# Editing a minibinder against a thioredoxin family protein

The starting design is an 87-residue helical minibinder that rests its first two helices against a thioredoxin family protein from Gammaproteobacteria.

Target sequence: MNQRLNFPARVGWTAPDFSLTGVDGNQWNLAASRGAMGLVVAFIANDCPYVKPIRGQLNAVANQLKAMGIGMIAINSNDPAISPDDSLPYMRALTREFNFAFPYLVDDKQIMAKAFGAETTPEFFGFNALMELQYRGRLGLKKDEPIEQSELMQAMHQIALTGQGPLEQIASVGCKIKGGNARRQVELDA

Starting binder: MSEEERRRLAREAFKKLPPQVKAAFGAAYLYAFTGPAAPLPPLPEGSEEPLKRAEEALKSLAKTPEERRRVERAFRELRREWRRLRR

Backbone model:
Amino acid sequence: MNQRLNFPARVGWTAPDFSLTGVDGNQWNLAASRGAMGLVVAFIANDCPYVKPIRGQLNAVANQLKAMGIGMIAINSNDPAISPDDSLPYMRALTREFNFAFPYLVDDKQIMAKAFGAETTPEFFGFNALMELQYRGRLGLKKDEPIEQSELMQAMHQIALTGQGPLEQIASVGCKIKGGNARRQVELDA
Amino acid sequence: MSEEERRRLAREAFKKLPPQVKAAFGAAYLYAFTGPAAPLPPLPEGSEEPLKRAEEALKSLAKTPEERRRVERAFRELRREWRRLRR
């Protein structure tokens, strides 16, 4: 089993603004996405065996975050020219299948992935009410445990109370984000 | 005071504030020190005294008279919107 450790983004990094289209056809930016108590940004993909086991849990995450005043969005940064299962029609189909309770946004040019330093899916970025990064890691849910016991939810509970995430955070293991919306001319000609 | 120290002190103040005004503190922080407006949270009954505490804490983090005025403006807007939403 190949594991790739992601270094945490620097704690205290301020969330950048953005403008991305969701599968719902709406434009989403930081203000529309965040809650008054914070924001979780999840980098996921349709074509990722590390995301498949958790995608059925994401609504429970979003709903519990919402109860805490914390917004949630998911972002697909894979280039559909490289990964056709990450195209908008398939993203819509997945959203319908799971009835996602959060916006699922298109970042097919990896602008947000690069800005966040996101390298893998799934990967979760948790921001406090001051829009400072305080968690970067995995969902961290053991089989058959309630989602309240996930590493993500425990971190966001602490962040909501204190503004600060846990000192130790476990890097996510997952699929590499598949880059290059324009596909380099050399790659296309090969 | 460095930006890192200000953020640390803001987190410490946030932690000490009563829950009903934490969201207001965060929104005012963002408006005063980072620029873009944040969504205005609802304020429950009995928030007047805690809101004063939140404002004073945030004013103590202002490095310039302009930042202090932005903090005061943010809390004026929060109180105005709160009164409007209660109607």
């Amino acid at each position: 089993m190949n594991q790739r450790l992601n270094f945490p983004a620097r704690v205290g990094w301020t969330a950048p603004d953005f403008s991305l289209t969701g599968v719902d056809g709406n434009q989403w930016n930081l203000a529309a996405s965040r809650g008054a108590m914070g924001l979780v940004v999840a980098f996921i993909a349709n074509d990722c065996p590390y995301v498949k086991p958790i995608r059925g849990q994401l609504n429970a995450v979003a709903n519990q975050l919402k109860a805490m005043g914390i917004g949630m969005i998911a972002i697909n940064s894979n280039d559909p020219a490289i990964s056709p299962d990450d195209s908008l029609p398939y993203m819509r189909a997945l959203t319908r299948e799971f009835n996602f309770a959060f916006p699922y946004l298109v970042d097919d040019k990896q602008i947000m992935a690069k800005a966040f330093g996101a390298e893998t899916t799934p990967e979760f970025f948790g921001f406090n009410a001051l829009m400072e990064l305080q968690y970067r890691g995995r969902l961290g849910l053991k089989k058959d445990e309630p989602i309240e016991q996930s590493e993500l939810m425990q971190a966001m509970h602490q962040i909501a109370l204190t503004g600060q995430g846990p000192l130790e955070q476990i890097a996510s293991v997952g699929c590499k984000i598949k880059g290059g919306n324009a596909r380099r001319q050399v790659e296309l000609d090969a | 005071m460095s930006e890192e120290e200000r953020r640390r002190l803001a987190r410490e103040a946030f932690k000490k504030l009563p829950p009903q005004v934490k969201a207001a503190f965060g929104a005012a922080y963002l408006y005063a020190f980072t620029g873009p407006a944040a969504p205005l949270p609802p304020l429950p009954e009995g928030s007047e005294e805690p809101l004063k505490r939140a404002e004073e804490a945030l004013k103590s983090l202002a490095k310039t008279p302009e930042e202090r005025r932005r903090v005061e403006r943010a809390f004026r807007e929060l109180r105005r919107e709160w009164r409007r939403l209660r109607r």

On binder helix 1, R7 and R11 form salt bridges with target E132, F14 lies against target M37, A129, A160, T162 and G163, and K15 touches target T162. On helix 2, K22 hydrogen-bonds to the target's L161 backbone, A23 meets target M37, and Y29 and L30 cover target L130.

Every structure and outcome here is a model prediction, and experiments might disagree. Each round edits the binder and is compared with the reference, the best design so far.

## 1. R7N + K15W

What happens with asparagine and tryptophan on helix 1?

Result: The variant is a far poorer predicted binder, with no reliable placement on the target. Asparagine lacks the charge and reach that paired R7 with target E132, while tryptophan adds bulk beside target T162. Either could be responsible.

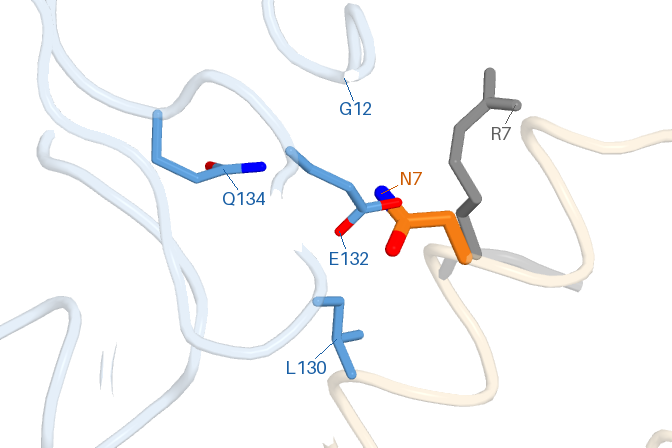
R7N, overlaid on the reference pose near target L130 and E132, with the old side chain gray, the new one orange and target residues blue. Throughout, dashed lines are the polar contacts of just the one model drawn; the text follows the consensus of the predictions, so the two can differ.

## 2. F14Y + E67Q

What about a hydroxyl on the helix 1 ring and one less charge on helix 4?

Result: The pair is predicted to bind more tightly and becomes the reference. Y14 keeps most of phenylalanine's packing, gives up target M37 and hydrogen-bonds to the target's A160 backbone. Binder R7 also gains a hydrogen bond to the target's L130 backbone. Position 67 has no lasting contact either way, so tyrosine is the likelier cause, though it is not tested alone.

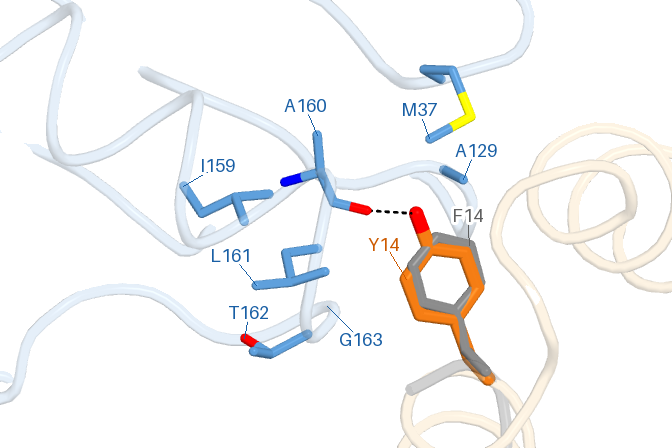
F14Y beside target M37, A129 and A160.

## 3. S47T

Does an extra methyl group on helix 3 matter?

Result: The variant ranks lower. Neither serine nor threonine holds a target contact, but binder R7 loses its hydrogen bond to target L130. Branched threonine suits helices less well, so an indirect shift is conceivable.

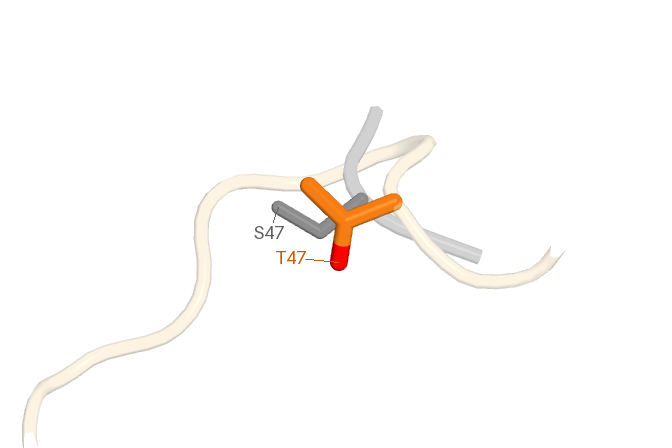
S47T, with no target residue close enough to draw.

## 4. T34D + P42D

How do two aspartates in the loop after helix 2 fare?

Result: Together they are expected to help, and both are carried forward. Neither position engages the target steadily, before or after. However, binder P36 now meets target L30, and binder P39 rests on target R34 and A36, while binder L30 lets go of target M131. The loop seems to settle differently, though the credit cannot be divided.

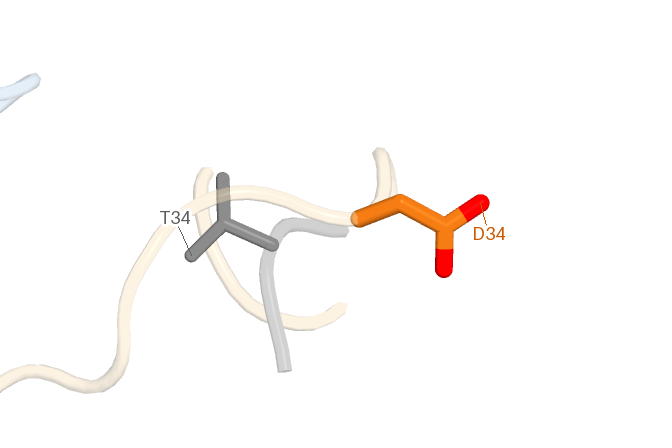
T34D, with no target residue within drawing range.

## 5. Y14W + L30F

What do larger aromatic side chains on helices 1 and 2 do?

Result: The design ranks far lower, and its position becomes uncertain. Tryptophan lacks the hydroxyl that can bond to the target's A160 backbone, and phenylalanine replaces the leucine fitted against target L130. Crowding at either site is plausible.

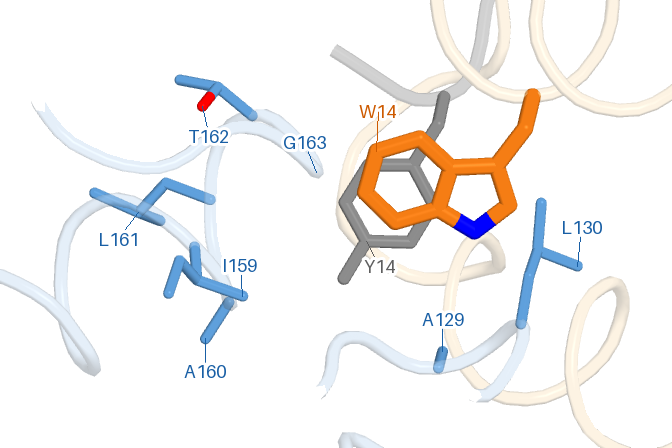
Y14W near target A129, A160 and T162.

## 6. Y14H

Can histidine stand in for tyrosine?

Result: This edit is predicted to be very harmful, leaving no dependable pose. Histidine is smaller and more polar, so it probably cannot cover target A160 to G163 as a six-membered ring does.

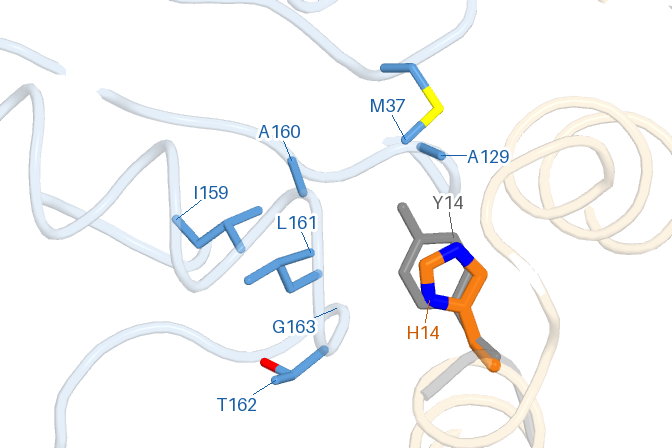
Y14H, overlaid on the reference pose near target A160 and T162.

## 7. P36L + P39Y

What if two loop prolines become larger residues?

Result: The variant is predicted to bind much more weakly, and its docking is unresolved. In the reference, P36 lies on target L30 and M131, and P39 on target R34, G35 and A36. Proline restricts the backbone, so these swaps may loosen the loop as well as alter its fit.

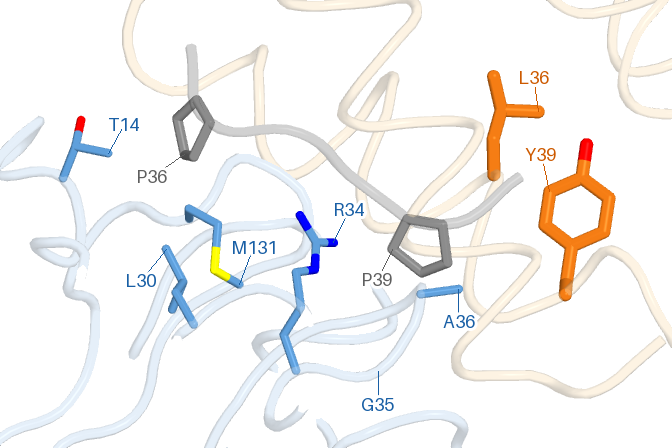
P39Y and P36L, overlaid on the reference pose near target L30, R34 and M131.

## 8. Y14E + A37E

How does glutamate do in helix 1 and the loop?

Result: The pair ranks far below the reference, with no trustworthy pose. Binder A37 only grazes target R34, whose charge might suit glutamate. At position 14, though, an acid replaces a ring beside backbone carbonyls, a likely mismatch.

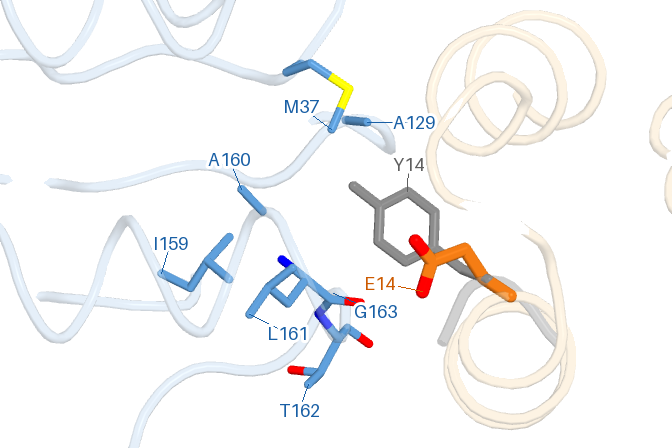
Y14E, overlaid on the reference pose near target A160 and L161.

## 9. A10L + R11Y

What about a more hydrophobic helix 1?

Result: These edits are expected to hurt badly, and no clear placement emerges. Tyrosine cannot reproduce R11's salt bridge with target E132. Leucine may also be too large where A10 just brushes target L130.

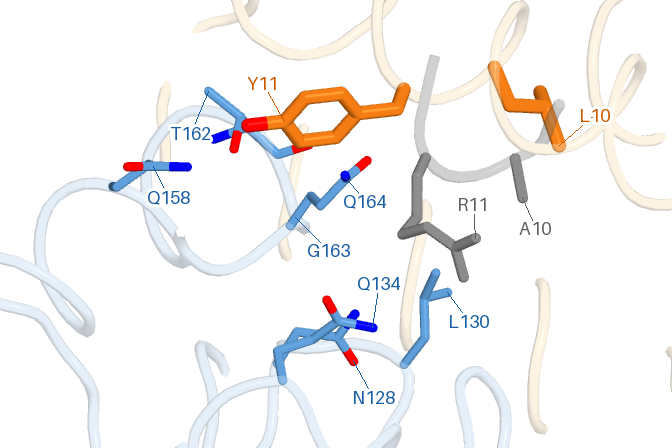
R11Y and A10L, overlaid on the reference pose near target L130 and Q164.

## 10. P36A + A38I

What follows when one loop residue shrinks and another grows?

Result: The design is a poorer predicted binder. Binder A36 only skims target R34, whereas proline sat on target L30 and M131, and I38 loses alanine's faint touch on target R34. Binder P39 leaves target R34 and A36, while binder L30 regains target M131. This largely reverses the contact changes of round 4.

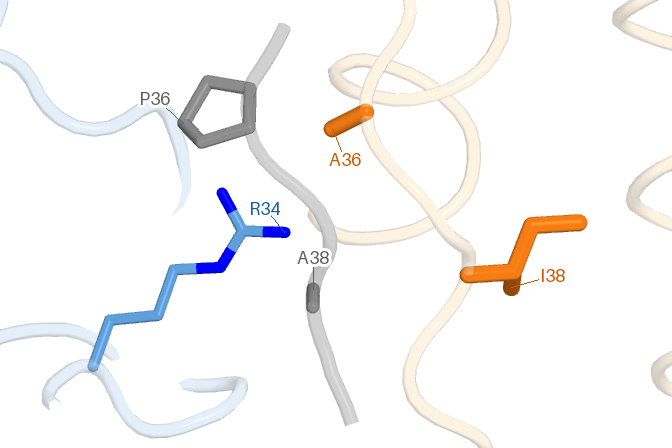
P36A and A38I near target R34, with the old binder overlaid on the new pose.

## 11. G26R

Can arginine replace a glycine in helix 2?

Result: Predicted binding is much weaker, with no settled pose. G26 lightly touches target A129 and L130 despite having no side chain, which suggests little room for arginine.

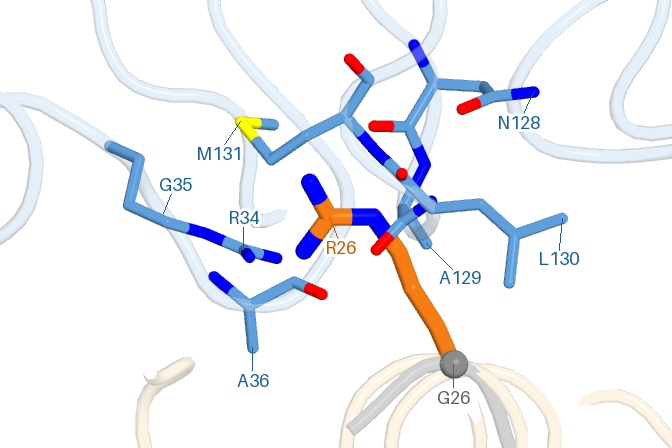
G26R, overlaid on the reference pose near target A129 and L130.

## 12. P39A

What does alanine alone do at this loop position?

Result: The variant ranks far lower and cannot be placed reliably. This isolates P39, whose ring lies along target R34, G35 and A36. Its shape, its rigidity or both appear to matter.

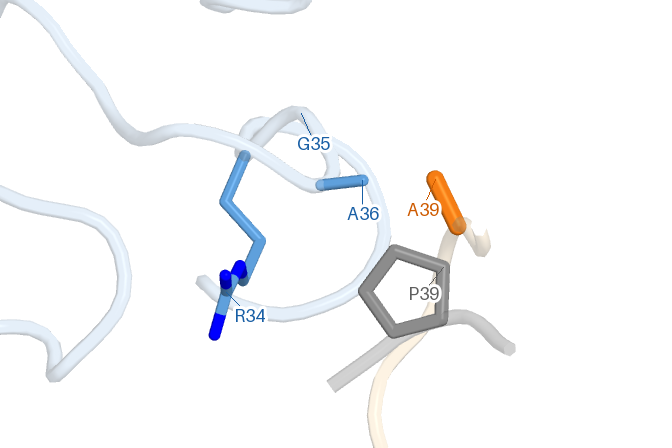
P39A, overlaid on the reference pose near target R34, G35 and A36.

## 13. Y14S

Is a hydroxyl without a ring enough?

Result: Serine makes a much poorer predicted binder, with an uncertain pose. It is probably too short to reach the target's A160 backbone or replace tyrosine's packing. The starting phenylalanine docks without any hydroxyl, so the ring seems the more basic need.

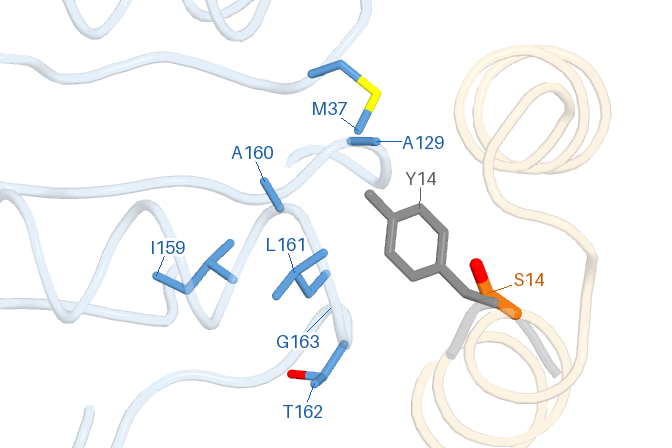
Y14S, overlaid on the reference pose near target A160 and G163.

## 14. R11K + K22L

What if lysine enters helix 1 and leaves helix 2?

Result: The combination is predicted to be very harmful, and docking becomes unclear. K11 keeps the charge but lacks arginine's forked group for engaging target E132. L22 could still touch target M37, but its side chain cannot hydrogen-bond to the target's L161 backbone. The two effects are not separated.

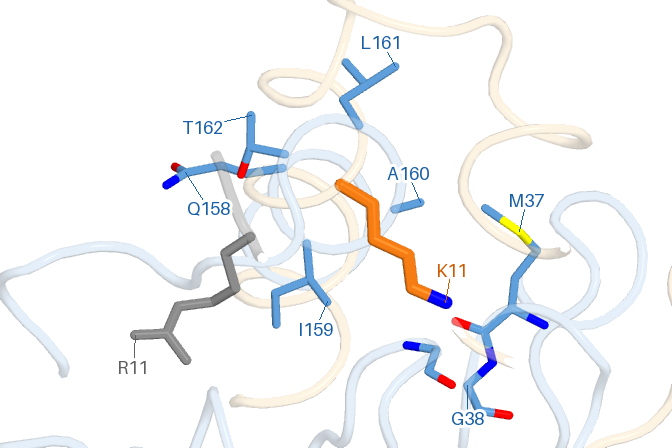
R11K, overlaid on the reference pose, with target residues including M37, L161 and T162.

## 15. E4D + P39I

How do a shorter acid in helix 1 and a branched loop residue fare?

Result: The pair ranks much lower, without a credible pose. E4 has no steady target contact, whereas P39 lines target R34 to A36. Given round 12, losing proline is the likelier explanation.

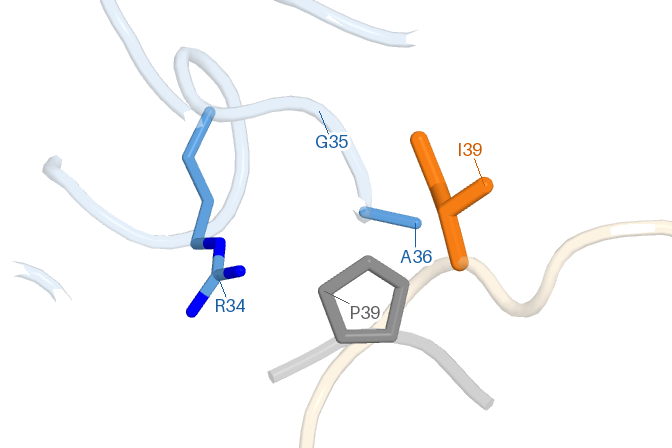
P39I, overlaid on the reference pose near target R34, G35 and A36.

## 16. L40K

What does a positive charge do at the next loop position?

Result: The edit is predicted to be helpful and joins the reference. Neither leucine nor lysine stays in touch with the target, so contacts do not explain the gain. Lysine may simply suit solvent exposure better.

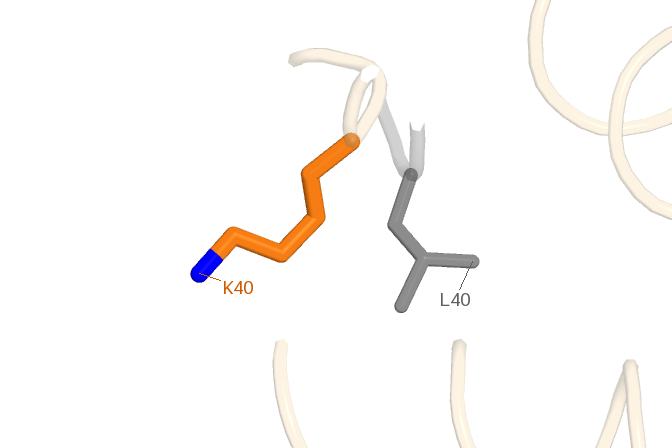
L40K, with no target residue near enough to show.

## 17. R11N + A38M

What about asparagine in helix 1 with methionine in the loop?

Result: The variant is predicted to bind far more weakly, with no firm placement. R11 pairs with target E132 and leans on target Q164, a role that short, neutral asparagine is unlikely to fill. Methionine also adds bulk where A38 grazes target R34.

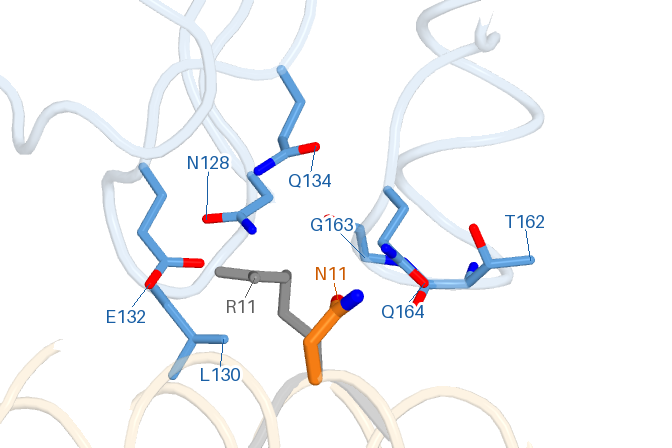
R11N, overlaid on the reference pose near target E132 and Q164.

## 18. A10K + A38D

Can two alanines take on charges?

Result: The change is expected to hurt greatly, and the pose is left in doubt. Binder A10 and A38 only lightly touch target L130 and R34, respectively. Larger, charged groups may fit poorly, but neither edit is tested alone.

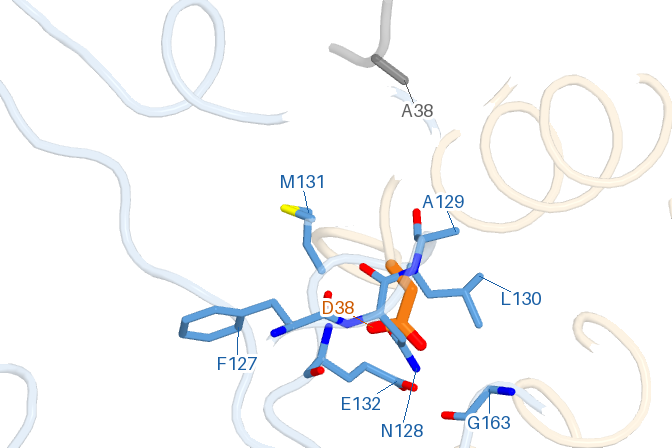
A38D, overlaid on the reference pose, with target residues including L130, M131 and E132.

## What this target wants

The best design, from round 16, carries F14Y + T34D + L40K + P42D + E67Q. It ranks far above the start and has a confidently predicted interface.

Final binder: MSEEERRRLAREAYKKLPPQVKAAFGAAYLYAFDGPAAPKPDLPEGSEEPLKRAEEALKSLAKTPEQRRRVERAFRELRREWRRLRR

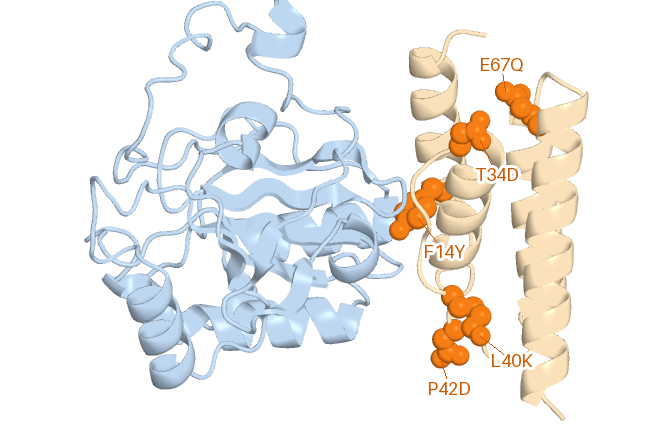
The final complex, with the target pale blue, the binder pale orange and side chains that differ from the start as orange spheres.

The predictions favor a six-membered aromatic ring at binder position 14, preferably tyrosine, which bonds to the target's A160 backbone. They favor proline at 39 against target R34 to A36, and small size at 26, where glycine faces target A129 and L130.

With less certainty, because these positions change only in paired edits, they favor arginines at 7 and 11 for target E132, lysine at 22 for the target's L161 backbone, leucine at 30 for target L130, and proline at 36 for target L30 and M131. Charged residues at loop positions 34, 40 and 42 accompany predicted gains without steady contacts of their own.

The predictions argue against shrinking the ring at 14, replacing the contacting prolines, disturbing the salt bridges, or adding bulk where the binder only just clears the target.